# Mutating a helical minibinder against a retrotransposon gag domain protein

The target is a retrotransposon gag domain-containing protein from Buddleja alternifolia: MQNFEFHFASKRKYAKSITHLFGIRQKDDENLRSFVDHFNDEALDVQGLTNEIKINLMINVLKMGPFANALIRGRPFDMEKLMVVAQKYIYVEEINELKREGRRVQKQLKDKAPETNQS

The starting design is a 66-residue minibinder: SLEELEESLEEAIEEATARFEKFIEATAGSDDEDVYYRYQFNKRLISLLQERLKEVREEAEEEEEN

Co-folded model of the target and the binder:
Amino acid sequence: MQNFEFHFASKRKYAKSITHLFGIRQKDDENLRSFVDHFNDEALDVQGLTNEIKINLMINVLKMGPFANALIRGRPFDMEKLMVVAQKYIYVEEINELKREGRRVQKQLKDKAPETNQS
Amino acid sequence: SLEELEESLEEAIEEATARFEKFIEATAGSDDEDVYYRYQFNKRLISLLQERLKEVREEAEEEEEN
């Protein structure tokens, strides 16, 4: 597949502006891992960012919550420290989501006690 | 190009400033400590962008002089 057109709608014909990153916001149903990955991917297409600007910009557009508050108060201004904090919050969020999934399944089992009602 | 980067930084400063103004308005009268830290963080972002713009303008000027 590599010999056909690889860049049919390439976003690489010019770099994205820094203001594009302000438009990236965490969706209500978007988990933290997905948001962090999305922001980092988009930032790769933005020229001229220093690590410090990128970090401050990510914090600026983050949904309010424990992760944003930890970064604001702790001020981890190198990428290694930021990612250590991020992984901790991503892990906690994923554990909490697994717990929510389990409660959802148990609720569904209770609601469908007469199974013929679900058809 | 340096010209595109300069424009991008100018636009980013305008956007960051507009967002900061909205933040100040939305948090007027608050004594929440987290509001204070967020205020400082908004100021820092704008300062970093302004410093970067200065660097880019100086680099562009050197390229024109050859």

The site is largely helical. The binder's first helix lies along target Ile18, Thr19 and Phe22, while its second runs from target Arg73 and Ile72, across Asn60 and Asn56, to Glu52, Ile53 and the loop at Gly48. All structures and outcomes here are computed, not measured, and real binding may differ. Each mutant is made from the best design so far, the incumbent, and compared with it.

## L5F/L48I

Binder Leu5, in the first helix, rests against target Gly48; Leu48, in the second, meets target Glu52, Ile53 and Asn56. The mutant ranks far worse than the start. Phe5 keeps its contact, but Ile48 loses Asn56, and binder Leu45 parts from target Asn56 and Leu57. A β-branched side chain may disturb packing here, although either mutation could be responsible.

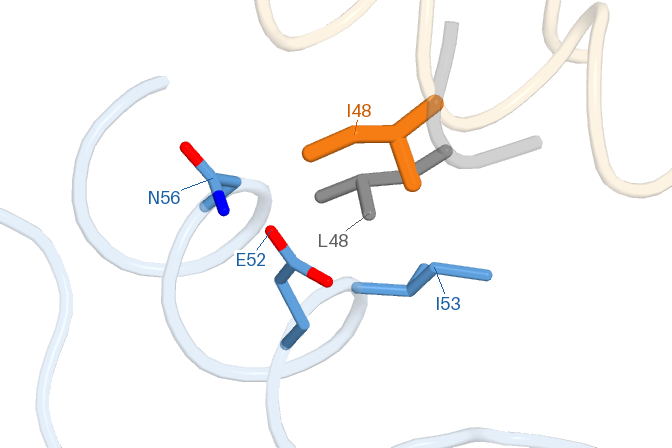
L48I beside target Glu52, Ile53 and Asn56, with the old side chain gray, the new one orange and target residues blue. Each close-up shows one of several predicted models, with close polar atoms joined by dashes; the discussion ignores those that don't recur across predictions.

## R19Y/R38I

Binder Arg19 lies against target Phe22 and hydrogen-bonds to its backbone, while binder Arg38 covers target Met64 and Ile72. The pair is predicted to destabilize the complex greatly. Tyr19 touches target Arg25 instead, and Ile38 retains only Met64. Both replacements may lack the flexible reach of arginine.

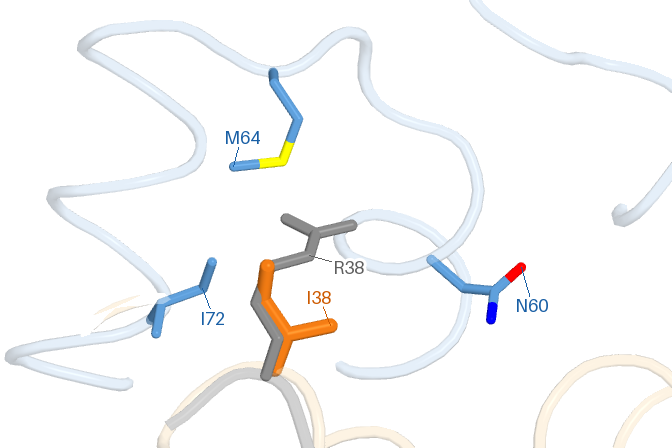
R38I with target Asn60, Met64 and Ile72.

## A12L/D34H

Binder Ala12 touches target Ile18, and Asp34, early in the second helix, forms a salt bridge with target Arg73. This mutant scores far below the incumbent. Leu12 meets target Phe22 and Leu57, while Ile18 loses its contact with binder Leu9 and its backbone hydrogen bond with binder Ser8. His34 exchanges the salt bridge for contact with target Asn69. Crowding and lost charge pairing are both plausible causes.

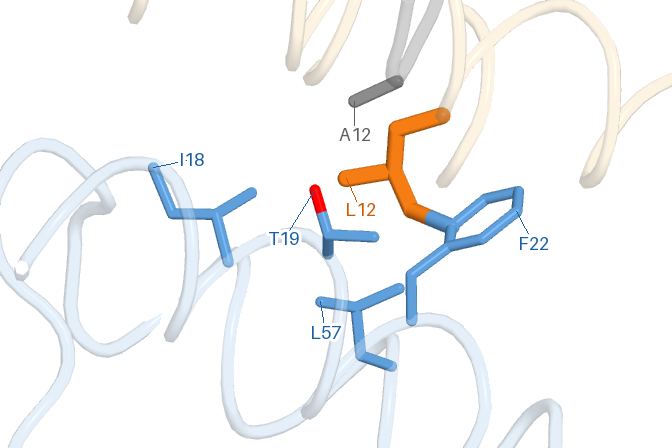
A12L among target Ile18, Thr19, Phe22 and Leu57.

## R38H/F41H

In the second helix, Arg38 contacts target Met64 and Ile72, and Phe41 lies on target Asn56 and Ile59. The mutant ranks better and becomes the incumbent. His38 keeps both contacts and adds a hydrogen bond to target Asn69. His41 extends its packing to target Asn60 and Ile72 and hydrogen-bonds to Asn56 and Asn60. Imidazole, both flat and polar, probably suits this mixture of amides and hydrophobic groups, though neither mutation can be credited alone.

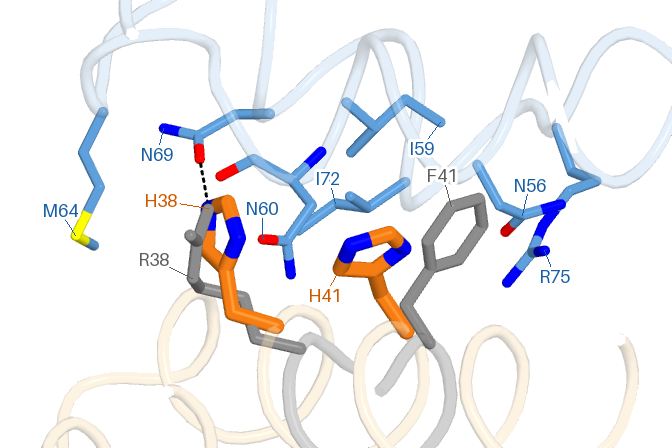
F41H and R38H with target Asn56, Ile59, Asn60, Met64, Asn69 and Ile72.

## R44M/L48D

Binder Arg44 now pairs with target Glu52 but sits near the like charge of target Arg75; binder Leu48 contacts target Glu52, Ile53 and Asn56. The result is a poorer predicted binder. Met44 only grazes the target. Asp48 hydrogen-bonds to Asn56 but brings a carboxylate close to Glu52, and binder His41 loses its bonds to the asparagine side chains. Repulsion and lost packing may add to the cost of the missing salt bridge.

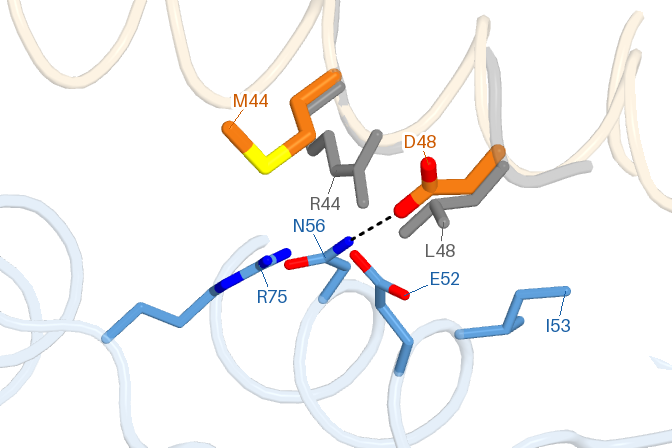
L48D and R44M near target Glu52, Ile53, Asn56 and Arg75.

## R52H

Binder Arg52 hydrogen-bonds to the backbone of target Gly48 and leans on Ile53. With histidine here, the design ranks worse. His52 makes the same contacts, so they do not explain the decline.

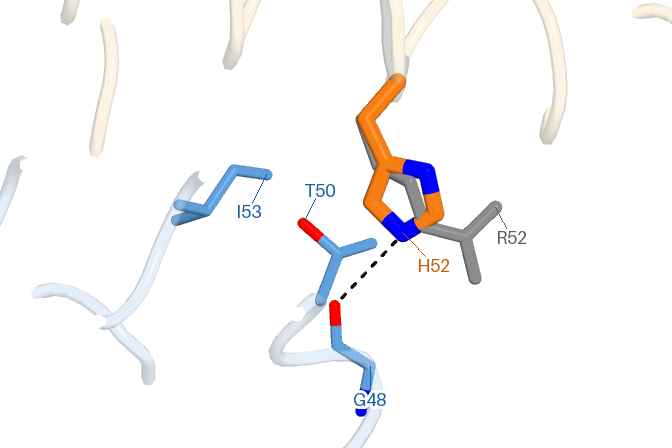
R52H beside target Gly48, Thr50 and Ile53.

## E11D/A16E

In the first helix, Glu11 scarcely reaches target Thr19, and Ala16 sits against target Phe22. The mutant scores below the incumbent. Asp11 remains peripheral. Glu16 keeps Phe22 and hydrogen-bonds to target Asn60, while binder His41 loses a bond to that residue and binder Arg19 shifts its packing from Phe22 to target Arg25. The glutamate may compete with His41 for a partner.

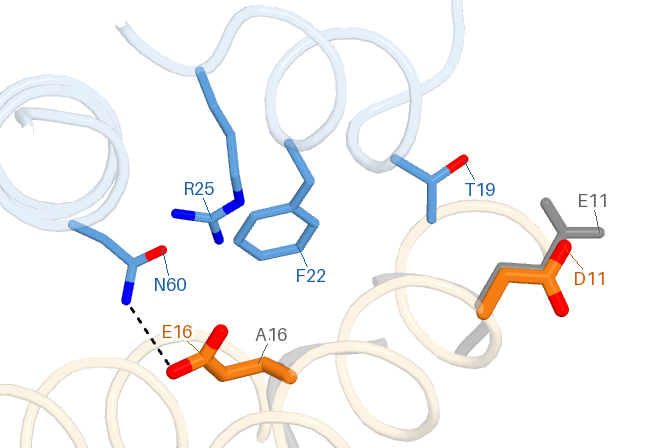
A16E and E11D with target Thr19, Phe22, Arg25 and Asn60.

## R44Y

Binder Arg44 bridges to target Glu52 while lying close to target Arg75. Tyrosine is predicted to stabilize the complex and joins the two histidines in the incumbent. Tyr44 hydrogen-bonds to Glu52 and packs against it and target Asn56, although binder His41 loses its bond to the backbone of target Asn60. Unlike the earlier methionine, tyrosine appears to relieve repulsion while staying engaged with the surface.

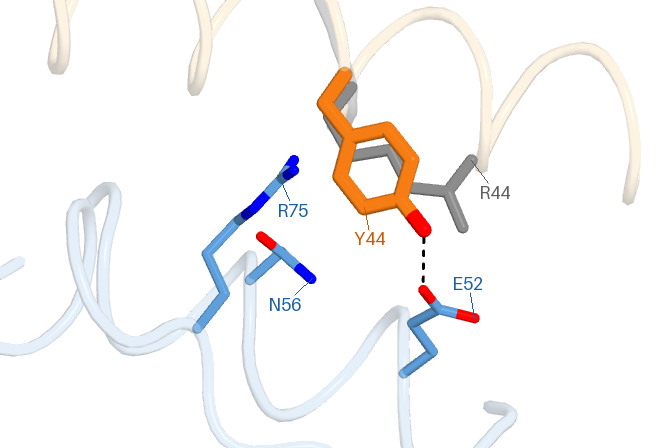
R44Y among target Glu52, Asn56 and Arg75.

## H41Y

Binder His41 hydrogen-bonds to target Asn56 and Asn60 and also touches Ile59 and Ile72. The mutant is a far poorer predicted binder. Tyr41 keeps the other partners but loses Asn60 entirely, suggesting that the larger ring cannot place a polar atom where that amide needs one.

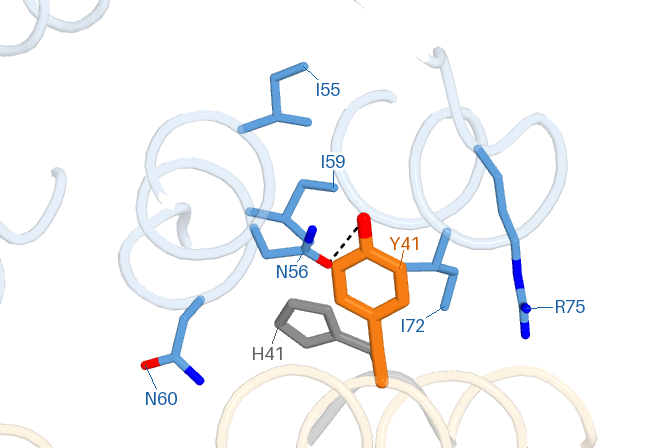
H41Y with target Asn56, Ile59, Asn60 and Ile72.

## D34N

Binder Asp34 hydrogen-bonds to target Asn69 and pairs with Arg73. The ranking is essentially unchanged, and the incumbent keeps aspartate. Asn34 still touches Asn69 and hydrogen-bonds to Arg73, so a neutral polar group seems sufficient here.

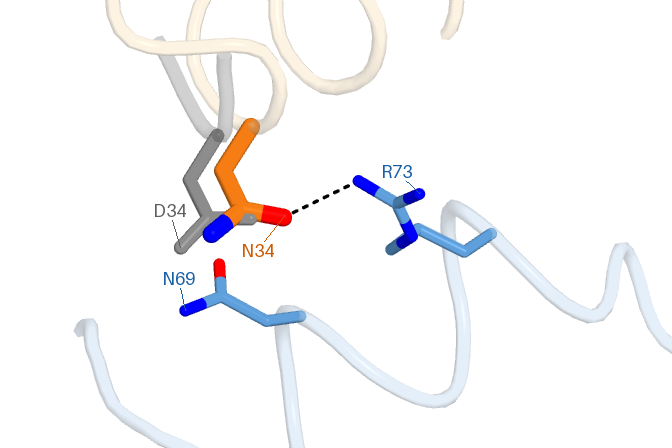
D34N beside target Asn69 and Arg73.

## L5N/S8Y

Binder Leu5 covers target Gly48, while binder Ser8 touches target Ser17 and bonds to the backbone of Ile18. These mutations are predicted to destabilize the complex. Asn5 finds no lasting partner, Tyr8 keeps only Ser17, and binder Arg52 loses its bond to Gly48. Losing these backbone hydrogen bonds may loosen this end of the interface.

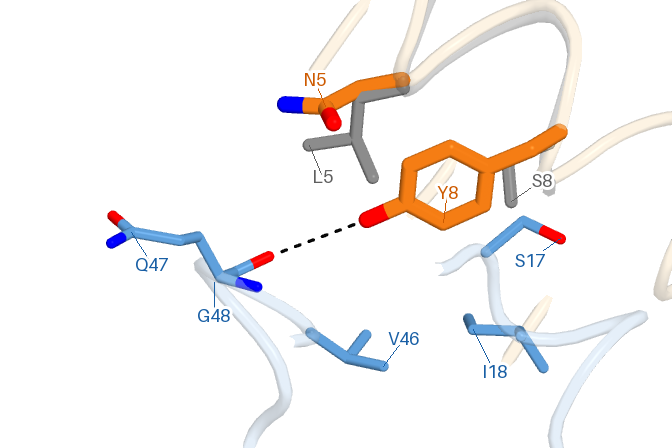
S8Y and L5N near target Ser17, Ile18, Gln47 and Gly48.

## E11Q

Binder Glu11 only brushes target Thr19. The mutant scores about level with the incumbent and is not retained. Gln11 is equally marginal, so charge here probably matters little. Binder His41 loses its hydrogen bond to target Asn56 without evident cost.

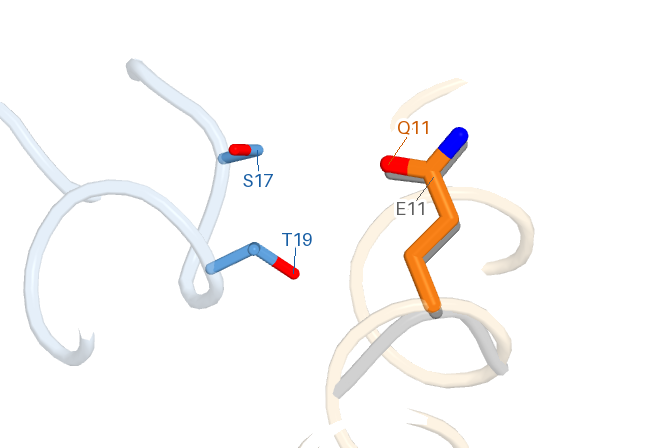
E11Q with target Ser17 and Thr19.

## A12T/Y37D

Binder Ala12 contacts target Ile18, and binder Tyr37 lies over target Ile72 and Arg73. The mutant scores above the incumbent, and both mutations carry forward. Thr12 packs against Ile18 and Phe22 of the target and hydrogen-bonds to the side chain and backbone of its Thr19, which also gains contacts with binder Ser8 and Glu11. Asp37 forms a salt bridge with Arg73. A compact hydroxyl-bearing residue, a complementary charge, or both could explain the gain.

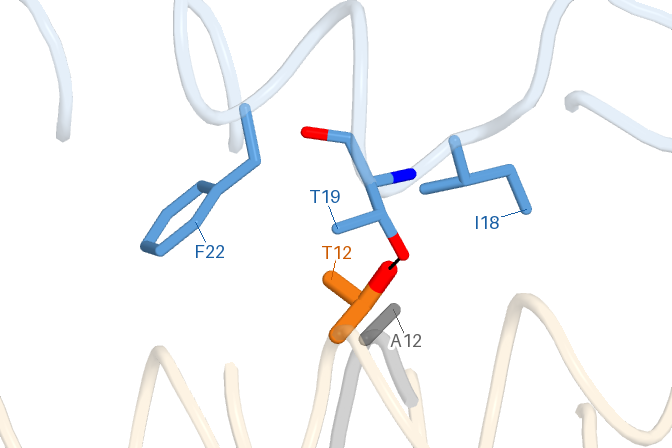
A12T among target Ile18, Thr19 and Phe22.

## H38R/R52H

Binder His38 touches target Met64 and Ile72 and bonds to Asn69; binder Arg52 engages target Gly48 and Ile53. The combination ranks worse. Arg38 keeps Met64 but trades the other partners for backbone bonds to target Asn60 and Leu62. His52 preserves its contacts, while binder Leu49 loses Ile53. Because R52H alone was unfavorable earlier, the reversion at 38 need not be the cause.

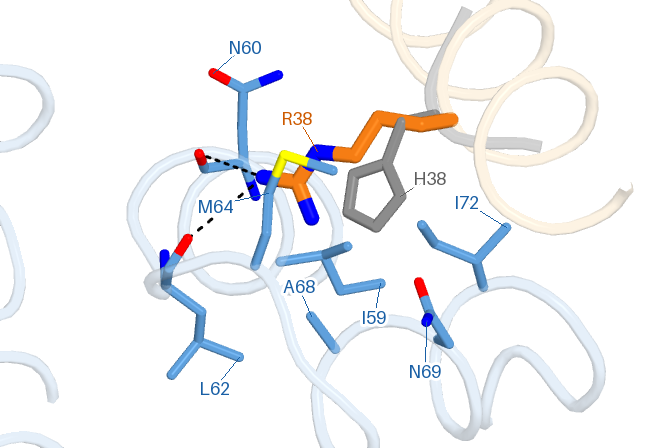
H38R with target Asn60, Leu62, Met64, Asn69 and Ile72.

## R52H in the Thr12/Asp37/Tyr44 background

Binder Arg52, still bonded to target Gly48 and resting on Ile53, is now replaced alone. The mutant scores below the incumbent. His52 keeps Ile53 but loses the backbone bond, and binder Leu49 again parts from Ile53. Shorter reach may contribute, but histidine also fares worse when the bond survives, so that explanation is incomplete.

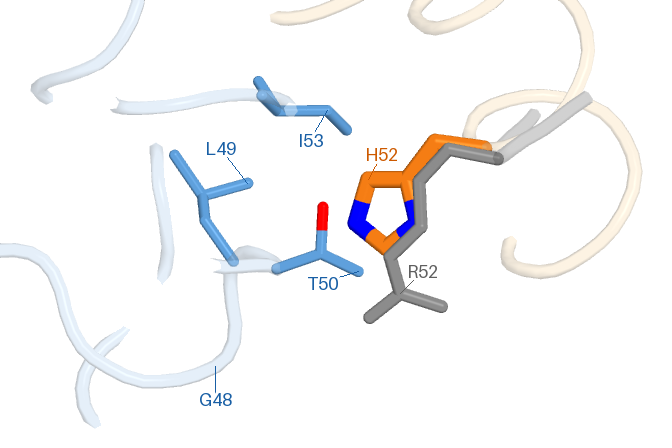
R52H near target Gly48, Leu49, Thr50 and Ile53.

## E11K/A16I

Binder Glu11 now rests on target Thr19, and binder Ala16 on target Phe22. Predicted binding is about the same, and the incumbent stands. Lys11 and Ile16 keep those partners, suggesting tolerance for charge reversal at 11 and more hydrophobic bulk at 16.

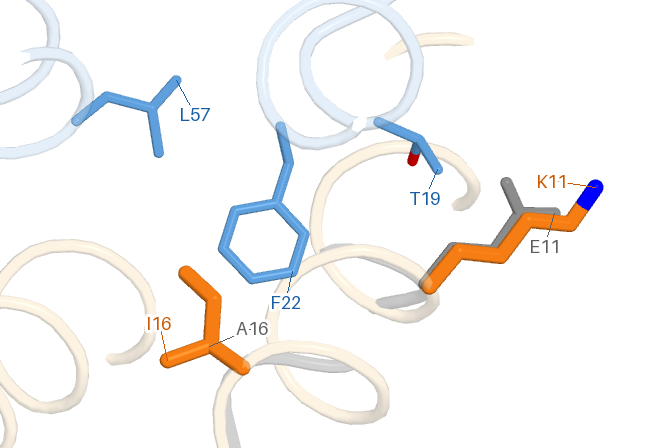
A16I and E11K with target Thr19, Phe22 and Leu57.

## A12T/Y37D/R38H/F41H/R44Y

The best design overall carries these five mutations and ranks far better than the start, with a confidently predicted interface: SLEELEESLEETIEEATARFEKFIEATAGSDDEDVYDHYQHNKYLISLLQERLKEVREEAEEEEEN

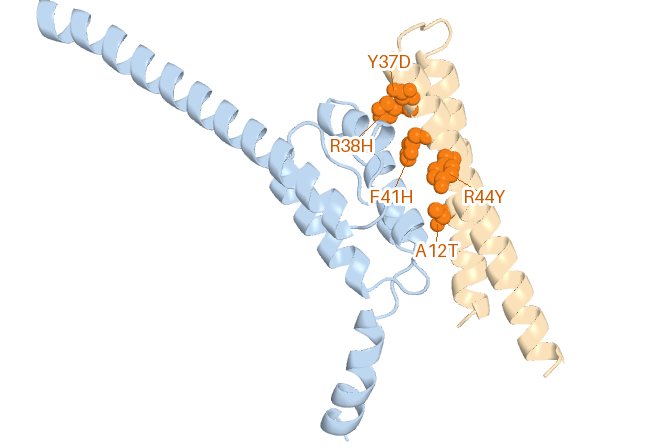
The final complex, with the target pale blue, the binder pale orange and side chains that differ from the start as orange spheres.

The predictions favor a second helix that presents polar rings to the target's amide-rich center: histidine at 41 against Asn60, histidine at 38 toward Asn69, and tyrosine at 44 beside Glu52. They favor acidic groups at binder positions 34 and 37 facing target Arg73, although asparagine serves at 34. Binder leucines 45, 48 and 49 supply hydrophobic packing, and arginine is preferred to histidine at 52.

On the first helix, the favored pattern is leucine at 5, small hydroxyl-bearing residues at 8 and 12 against target Ile18 and Thr19, and arginine at 19 beside target Phe22; position 11 appears permissive. The predictions argue directly against tyrosine at 41. Less certainly, since the mutations came in pairs, they discourage bulk at 8 and 12, acids at 16 and 48, and isoleucine at 38 and 48.